# Reading a nanobody interface with a DUF3859 protein

The starting design is a 113-residue nanobody set against a bacterial DUF3859 domain-containing protein.

Target: MAKAKAQVEIKSYGIYNLWDKDDKKLPKVQKFTSQVPAEVDIEFGFIVNIKKAKGQKIRYCVYHPNIPDKKGNVMPPFDGEEYIRNNNWDFYLGDTIWLPIEDKVGEWRMTIEIDGVEIASKTFDVNLPELDGEIGFWKRRGF

Starting nanobody: QVQLQESGGGLVQPGGSLRLSCAASGTNVEDSNLGWYRQAPGKERELVASIDVLDILYYAESVEGRFTISRDNVKNTLYLQMNSLKPEDTAMYYCRDYGSRSWGQGTQVTVSS

Folding the sequences together gives this model.
């Protein structure tokens, strides 16, 4: 018998409340959007539901716009792996914007694969807000 | 697996000082984008100070000039030196590693007369 094919649905996407990865509880979506303001601590991503795939392994990737390592080279996509825990499984894939803001501006593509086959993805545009004179000024200091 | 453990909190009078520590394992603080956050009762967690992989430092306006973020690469530890403490600085303080999305358990700072 061939394995049952995984059934995949995107349940929510956009901006979420701030999330701790070690928390057992998934974050709560606050706004469905692919347009993400480039502001510190904005949490964005998507929740996928995967059925009929318990015990299979996902590989996820977050393709960031041009975030550098300490040598100034563009970092590779952020990635990881997770085993599917049951046959009706919800998984959150997302990220939080950190300082400096400038290297988070641009296109973010988030993907989930099983056995090298993409089963879900979402693309977000992270953009500076259009605010006249009200953009907060984080103070940059060398100490 | 990245693990973060804060320490150094306590009860202090206004005008006093504390130094918070965040011991890291599973990552090198030298290569990490890191931050200190605080959460007062009934409020959302807020960023207090951060240091990126290029050693660029950021401070919230409310603490600028009073707090200093730093790291010790030998001890693999992030610090927050807090001077001229005010009652409004009372909060649970957390360190965060942005790359792993990990938080520490927190250390309580209470500033009261």
């Amino acid at each position: 018998m061939a394995k049952a094919k995984a059934q995949v649905e995107i349940k929510s996407y956009g901006i979420y409340n701030l999330w701790d990865k070690d928390d057992k509880k998934l974050p709560k979506v606050q706004k469905f959007t692919s347009q993400v303001p480039a502001e510190v601590d904005i949490e964005f991503g998507f929740i996928v539901n995967i059925k009929k795939a318990k015990g299979q392994k996902i590989r996820y990737c977050v393709y960031h716009p041009n975030i550098p390592d300490k040598k100034g080279n563009v970092m590779p996509p952020f990635d990881g792996e997770e085993y599917i825990r049951n046959n009706n499984w919800d998984f959150y894939l997302g990220d939080t914007i950190w300082l400096p803001i400038e290297d988070k501006v641009g296109e973010w593509r988030m993907t989930i694969e099983i056995d090298g086959v993409e089963i879900a993805s979402k693309t977000f545009d992270v953009n500076l807000p259009e605010l006249d004179g009200e953009i907060g000024f984080w103070k940059r200091r060398g100490f | 697996q990245v693990q973060l453990q804060e320490s150094g909190g306590g009860l202090v009078q206004p005008g006093g000082s504390l130094r918070l520590s965040c011991a890291a394992s599973g990552t090198n603080v030298e290569d990490s984008n890191l931050g200190w956050y605080r959460q007062a009762p009934g409020k959302e967690r807020e960023l207090v100070a951060s240091i990126d992989v290029l050693d660029i430092l950021y401070y919230a306006e409310s603490v600028e000039g009073r707090f200093t973020i730093s790291r010790d690469n030998v001890k693999n530890t992030l610090y927050l030196q807090m001077n001229s403490l005010k009652p409004e600085d009372t909060a649970m303080y957390y360190c965060r590693d942005y790359g792993s999305r990990s938080w520490g358990q927190g250390t309580q700072v209470t500033v009261s007369s």

The nanobody's CDR1 and CDR2 loops meet target Lys70, and CDR2 also reaches target Leu99, Pro100 and the C-terminal tail. CDR3 contacts target Glu43, Asp95, Thr96 and Trp98. All structures and binding effects here are computed rather than measured.

Numbering is sequential along each chain. Substitutions are always in the binder, and each candidate is compared with the template, the best design so far.

## Candidate 1

Problem: What does R96G in CDR3 do?

Solution: Computed binding goes down sharply. Binder Arg96 lies against target Thr96 and hydrogen-bonds to it. Glycine has no side chain to do either, and no reliable pose emerges.

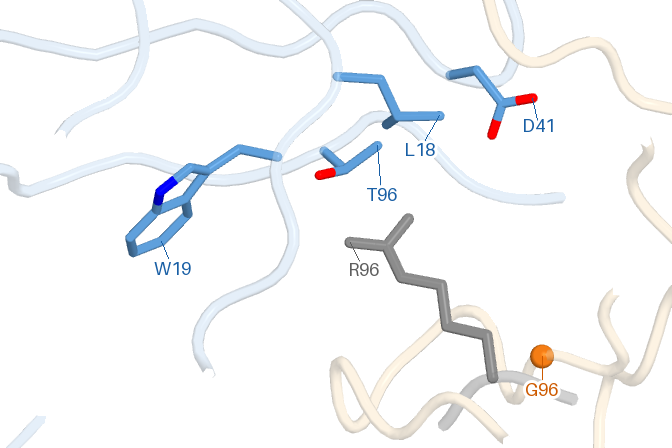
R96G near target Asp41 and Thr96, with the old side chain gray, the new residue orange and target residues blue. Each close-up shows one of several predicted models, with close polar atoms joined by dashes; some don't hold up in repeat predictions, and the text doesn't count them.

## Candidate 2

Problem: How does the polar substitution R96N fare?

Solution: It is predicted to impair binding severely, leaving the placement uncertain. Asparagine can hydrogen-bond, so arginine's reach or charge probably matters near target Thr96.

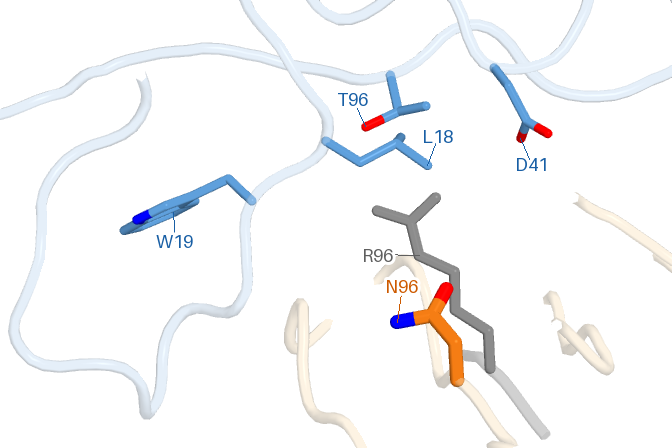
R96N near target Asp41 and Thr96.

## Candidate 3

Problem: What follows from E30D in CDR1 and Y98H in CDR3?

Solution: The pair badly underperforms in silico, without a dependable pose. Shortening binder Glu30 may strain its salt bridge to target Lys70, while histidine offers target Trp98 less surface than tyrosine. Either could be responsible.

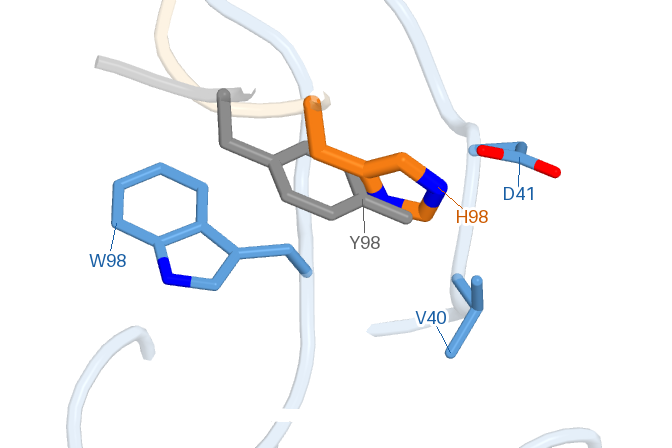
Y98H beside target Val40, Asp41 and Trp98.

## Candidate 4

Problem: How do D52E, L54A and Y59R in CDR2 fare?

Solution: They are expected to hurt greatly. The original residues rest on target Pro100, Lys70 and Arg141, respectively. That fit may be disrupted, but the candidate cannot be placed reliably enough to tell.

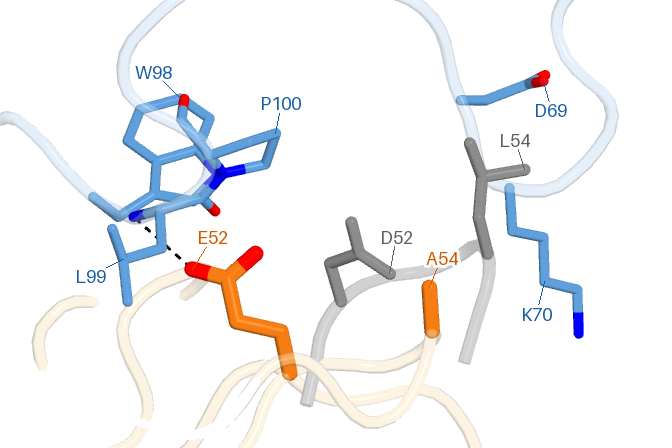
D52E and L54A near target Lys70 and Pro100.

## Candidate 5

Problem: What does N33S in CDR1 do?

Solution: Computed binding goes up sharply, and this becomes the template. Asparagine presses against target Trp98, whereas serine only grazes it, and binder Arg101 loses a hydrogen bond to the target Gly94 backbone. These losses do not explain the gain, though asparagine may suit the site poorly.

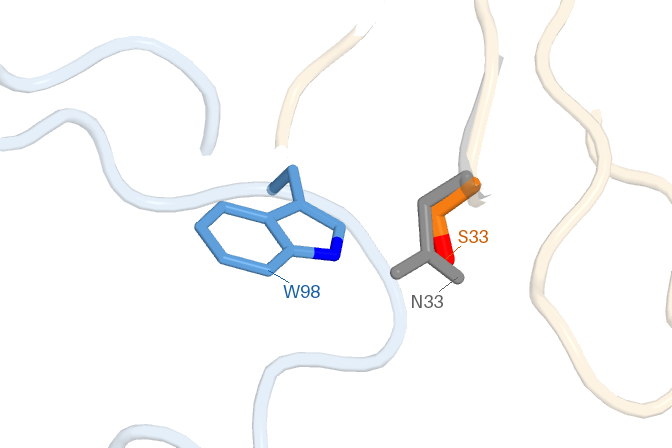
N33S beside target Trp98.

## Candidate 6

Problem: What is the effect of L54Q in CDR2?

Solution: Computed binding is essentially unchanged, so the template stays. Both side chains lie against target Lys70, suggesting that this contact tolerates a polar residue.

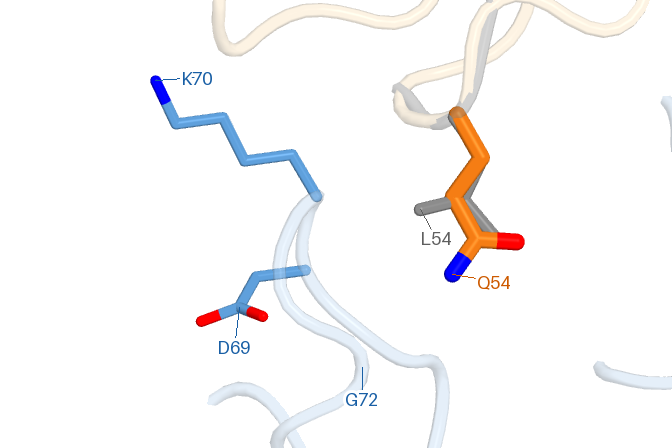
L54Q near target Asp69, Lys70 and Gly72.

## Candidate 7

Problem: What happens with Y58V and S100D?

Solution: The pair is predicted to impair binding greatly, and the pose is unresolved. Binder Tyr58 covers target Leu99, Pro100 and Arg140, while binder Ser100 only brushes target Lys21. Losing the ring is a plausible cause, but is not isolated.

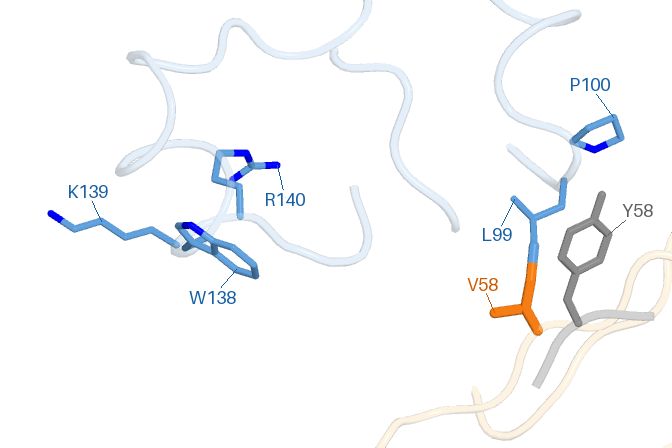
Y58V near target Leu99, Pro100 and Arg140.

## Candidate 8

Problem: How do Y58R, Y59N and R96S fare together?

Solution: Computed binding drops steeply, with no trustworthy placement. Both CDR2 tyrosines contact the target's tail in the template, where binder Arg96 also forms a salt bridge with target Asp41. Several supports probably disappear at once.

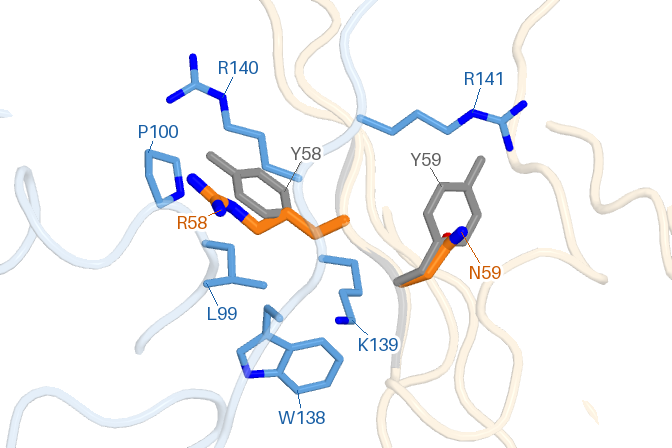
Y58R and Y59N laid onto the template's pose, near target Leu99, Pro100 and Arg141.

## Candidate 9

Problem: What do L57P in CDR2 and G99R in CDR3 do?

Solution: They are predicted to improve binding and are carried forward. Where glycine had no steady contact, binder Arg99 lies against target Phe78 and Trp98 and pairs with target Asp95. Binder Ser33 gains a hydrogen bond to target Trp98. Proline, which lacks a backbone NH, gives up the hydrogen bond to target Arg141, and other tail contacts fade. The gains appear to outweigh this, though neither substitution is tested alone.

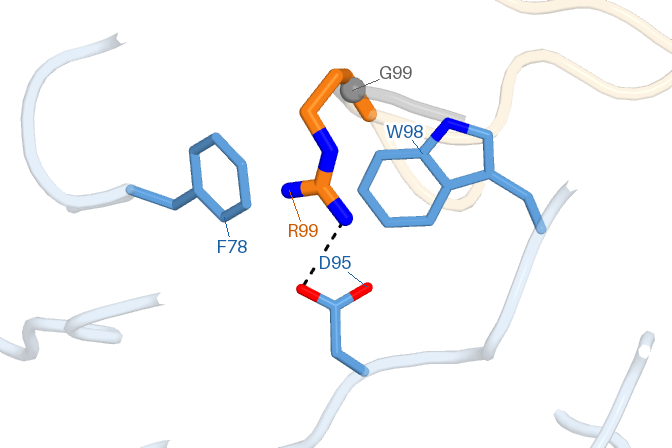
G99R beside target Phe78, Asp95 and Trp98.

## Candidate 10

Problem: What follows from S50T, R99I and S102G?

Solution: The candidate performs about equally in silico and is not kept. Isoleucine loses the salt bridge to target Asp95 but covers target Met75, Phe78 and Trp98, so hydrophobic contact may compensate. Binder positions 50 and 102 remain peripheral.

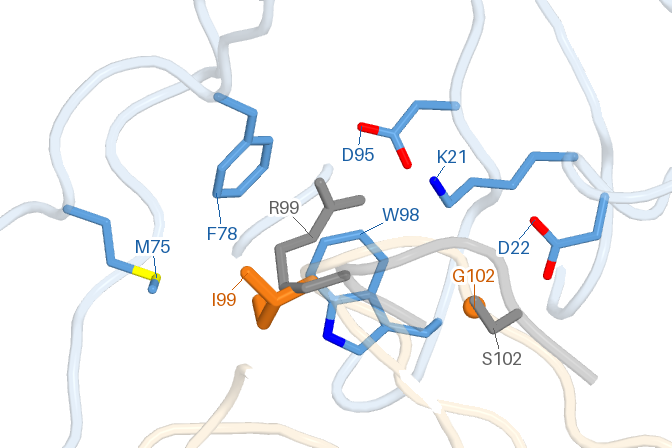
R99I and S102G near target Lys21, Met75, Phe78 and Trp98.

## Candidate 11

Problem: How do R96Q, Y98Q and R101I in CDR3 fare?

Solution: They are expected to hurt severely, and no convincing pose is found. The template's Arg96 and Arg101 form salt bridges with target Asp41, Glu43 and Asp95, and its Tyr98 meets target Trp98. Neutral, nonaromatic replacements probably match this surface poorly.

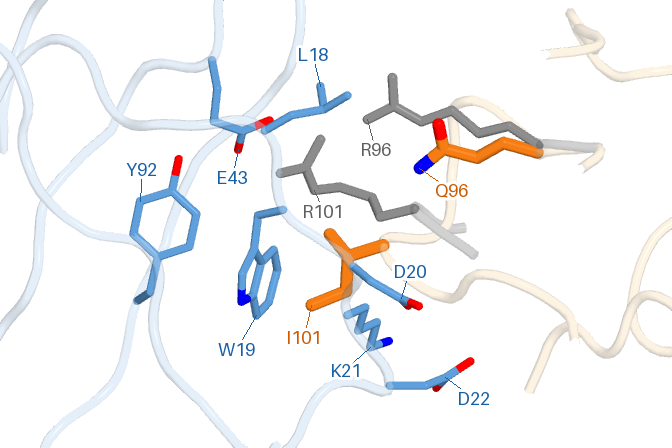
R101I and R96Q laid onto the template's pose, near target Trp19, Lys21 and Glu43.

## Candidate 12

Problem: What does Y58R do alone?

Solution: Computed binding goes down sharply. Arginine keeps tyrosine's contact with target Leu99 but loses target Pro100, suggesting that this nonpolar patch prefers a broad ring to a flexible, charged chain.

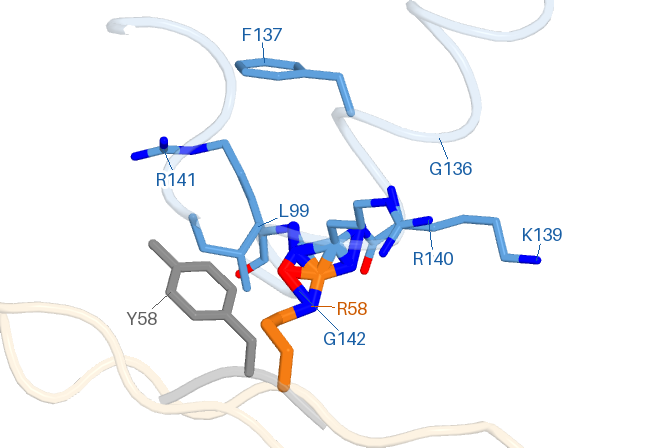
Y58R near target Leu99, Lys139 and Arg140.

## Candidate 13

Problem: What happens with D31E, Y58L and R99P?

Solution: This candidate underperforms by a wide margin in silico, and its pose shifts. Binder position 31 loses its salt bridge to target Lys70, and leucine trades target Pro100 for Val40. Proline forfeits the pairing with target Asp95 and only skims target Phe78 and Trp98. Any of these could contribute.

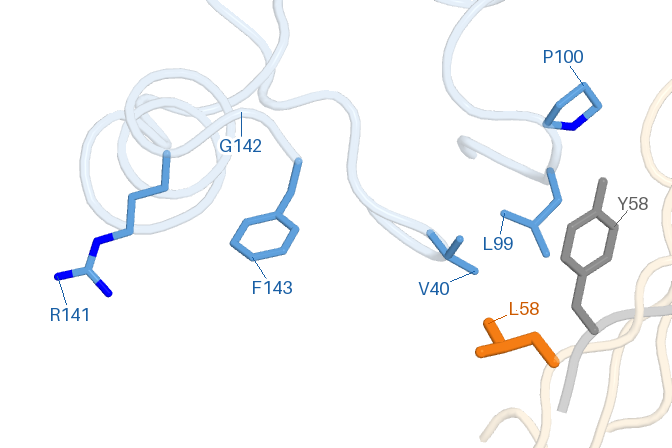
Y58L near target Val40, Leu99 and Pro100.

## Candidate 14

Problem: How do Y59F, Y98W and R99K fare?

Solution: They are predicted to impair binding greatly. Binder Phe59 gains a backbone hydrogen bond to target Arg141, and the new tryptophan reaches target Thr96, against which binder Arg96 stops packing. Lysine holds none of the contacts of binder Arg99, hinting that charge alone is insufficient there.

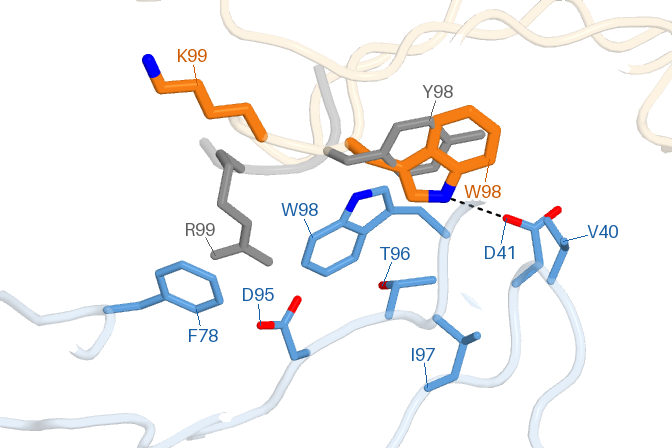
Y98W and R99K near target Phe78, Asp95, Thr96 and Trp98.

## Candidate 15

Problem: What follows from S33P, L54Q and S100Q?

Solution: The candidate outperforms the template in silico and replaces it. Proline rests against target Trp98 in place of serine's hydrogen bond. Binder Gln54 keeps the contact with target Lys70 and hydrogen-bonds to the target Asp69 backbone, while binder Gln100 stays marginal. Target Thr96 gains packing from binder Tyr98 but loses hydrogen bonds from binder Arg96 and Arg101. L54Q alone was neutral earlier, so the gain may depend on its companions.

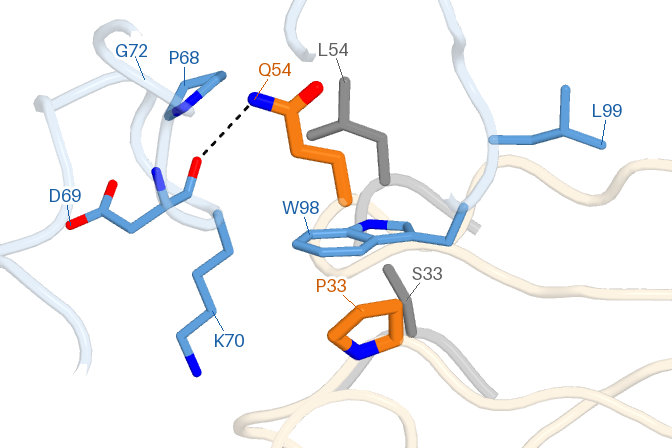
L54Q and S33P near target Asp69, Lys70 and Trp98.

## Candidate 16

Problem: What do V53I and S102P do?

Solution: They are expected to hurt. Isoleucine meets target Lys70 instead of Asp69 and Met75. Proline loses serine's hydrogen bond to target Asp22, and neighboring binder Arg101 releases target Trp19 and Lys21, perhaps because the backbone is constrained.

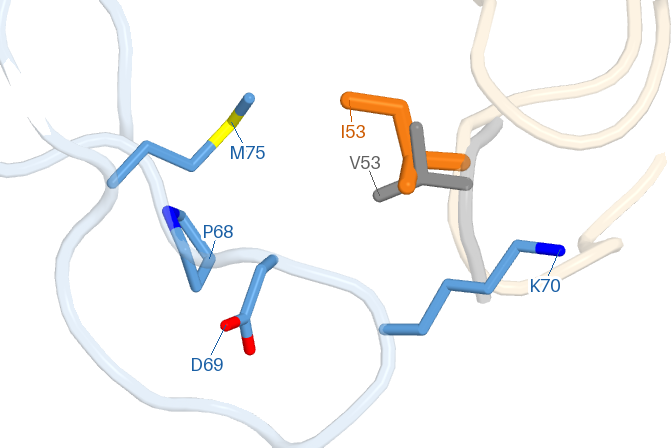
V53I near target Asp69, Lys70 and Met75.

## Candidate 17

Problem: How do S50A, Y59K and R99H fare?

Solution: Computed binding goes down. Alanine and lysine make only glancing contacts. Histidine covers target Met75, Phe78 and Trp98 without the salt bridge to target Asp95, and binder Tyr98 leaves target Thr96. Candidate 10 tolerated losing that bridge, so the contacts do not fully explain the decline.

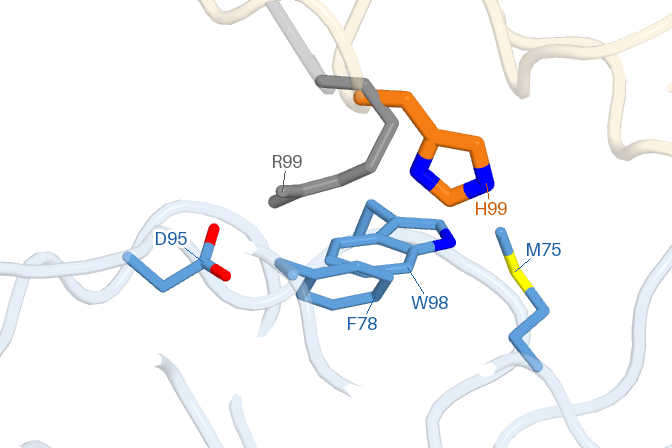
R99H near target Met75, Phe78, Asp95 and Trp98.

## What the target wants

Candidate 15 is the best design, far outperforming the start in silico with a confidently predicted interface. It carries N33P, L54Q, L57P, G99R and S100Q.

Final nanobody: QVQLQESGGGLVQPGGSLRLSCAASGTNVEDSPLGWYRQAPGKERELVASIDVQDIPYYAESVEGRFTISRDNVKNTLYLQMNSLKPEDTAMYYCRDYRQRSWGQGTQVTVSS

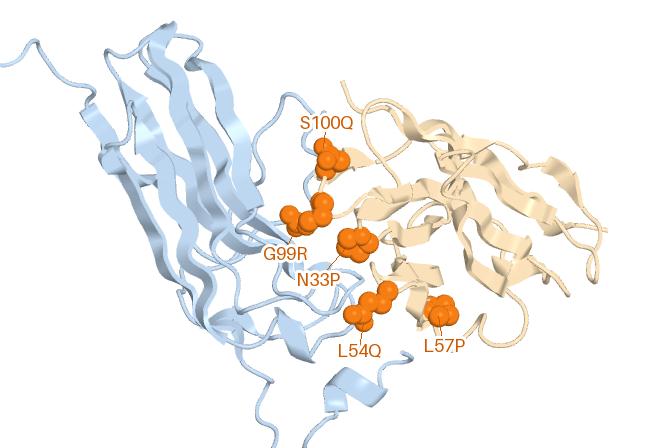
The final complex, with the target pale blue, the binder pale orange and side chains that differ from the start as orange spheres.

The predictions favor long, positive side chains facing the target's acidic strands: binder Arg96 at target Asp41 and, on less direct evidence, binder Arg101 at target Glu43. They also favor the ring of binder Tyr58 over target Leu99 and Pro100. Around target Trp98, the preferred binders have serine or proline at 33, tyrosine at 98, and arginine or isoleucine at 99. Binder Glu30 and Gln54 hold the target's Lys70 loop, while framework Tyr37 and Trp103 add contacts that remain untested.

The clearest things to avoid in the binder are short, neutral residues at 96, arginine at 58 and a return to asparagine at 33. Aliphatic residues at 58, replacements for Tyr98, proline at 102, and proline, lysine or histidine at 99 also look unfavorable, although they appear only alongside other substitutions.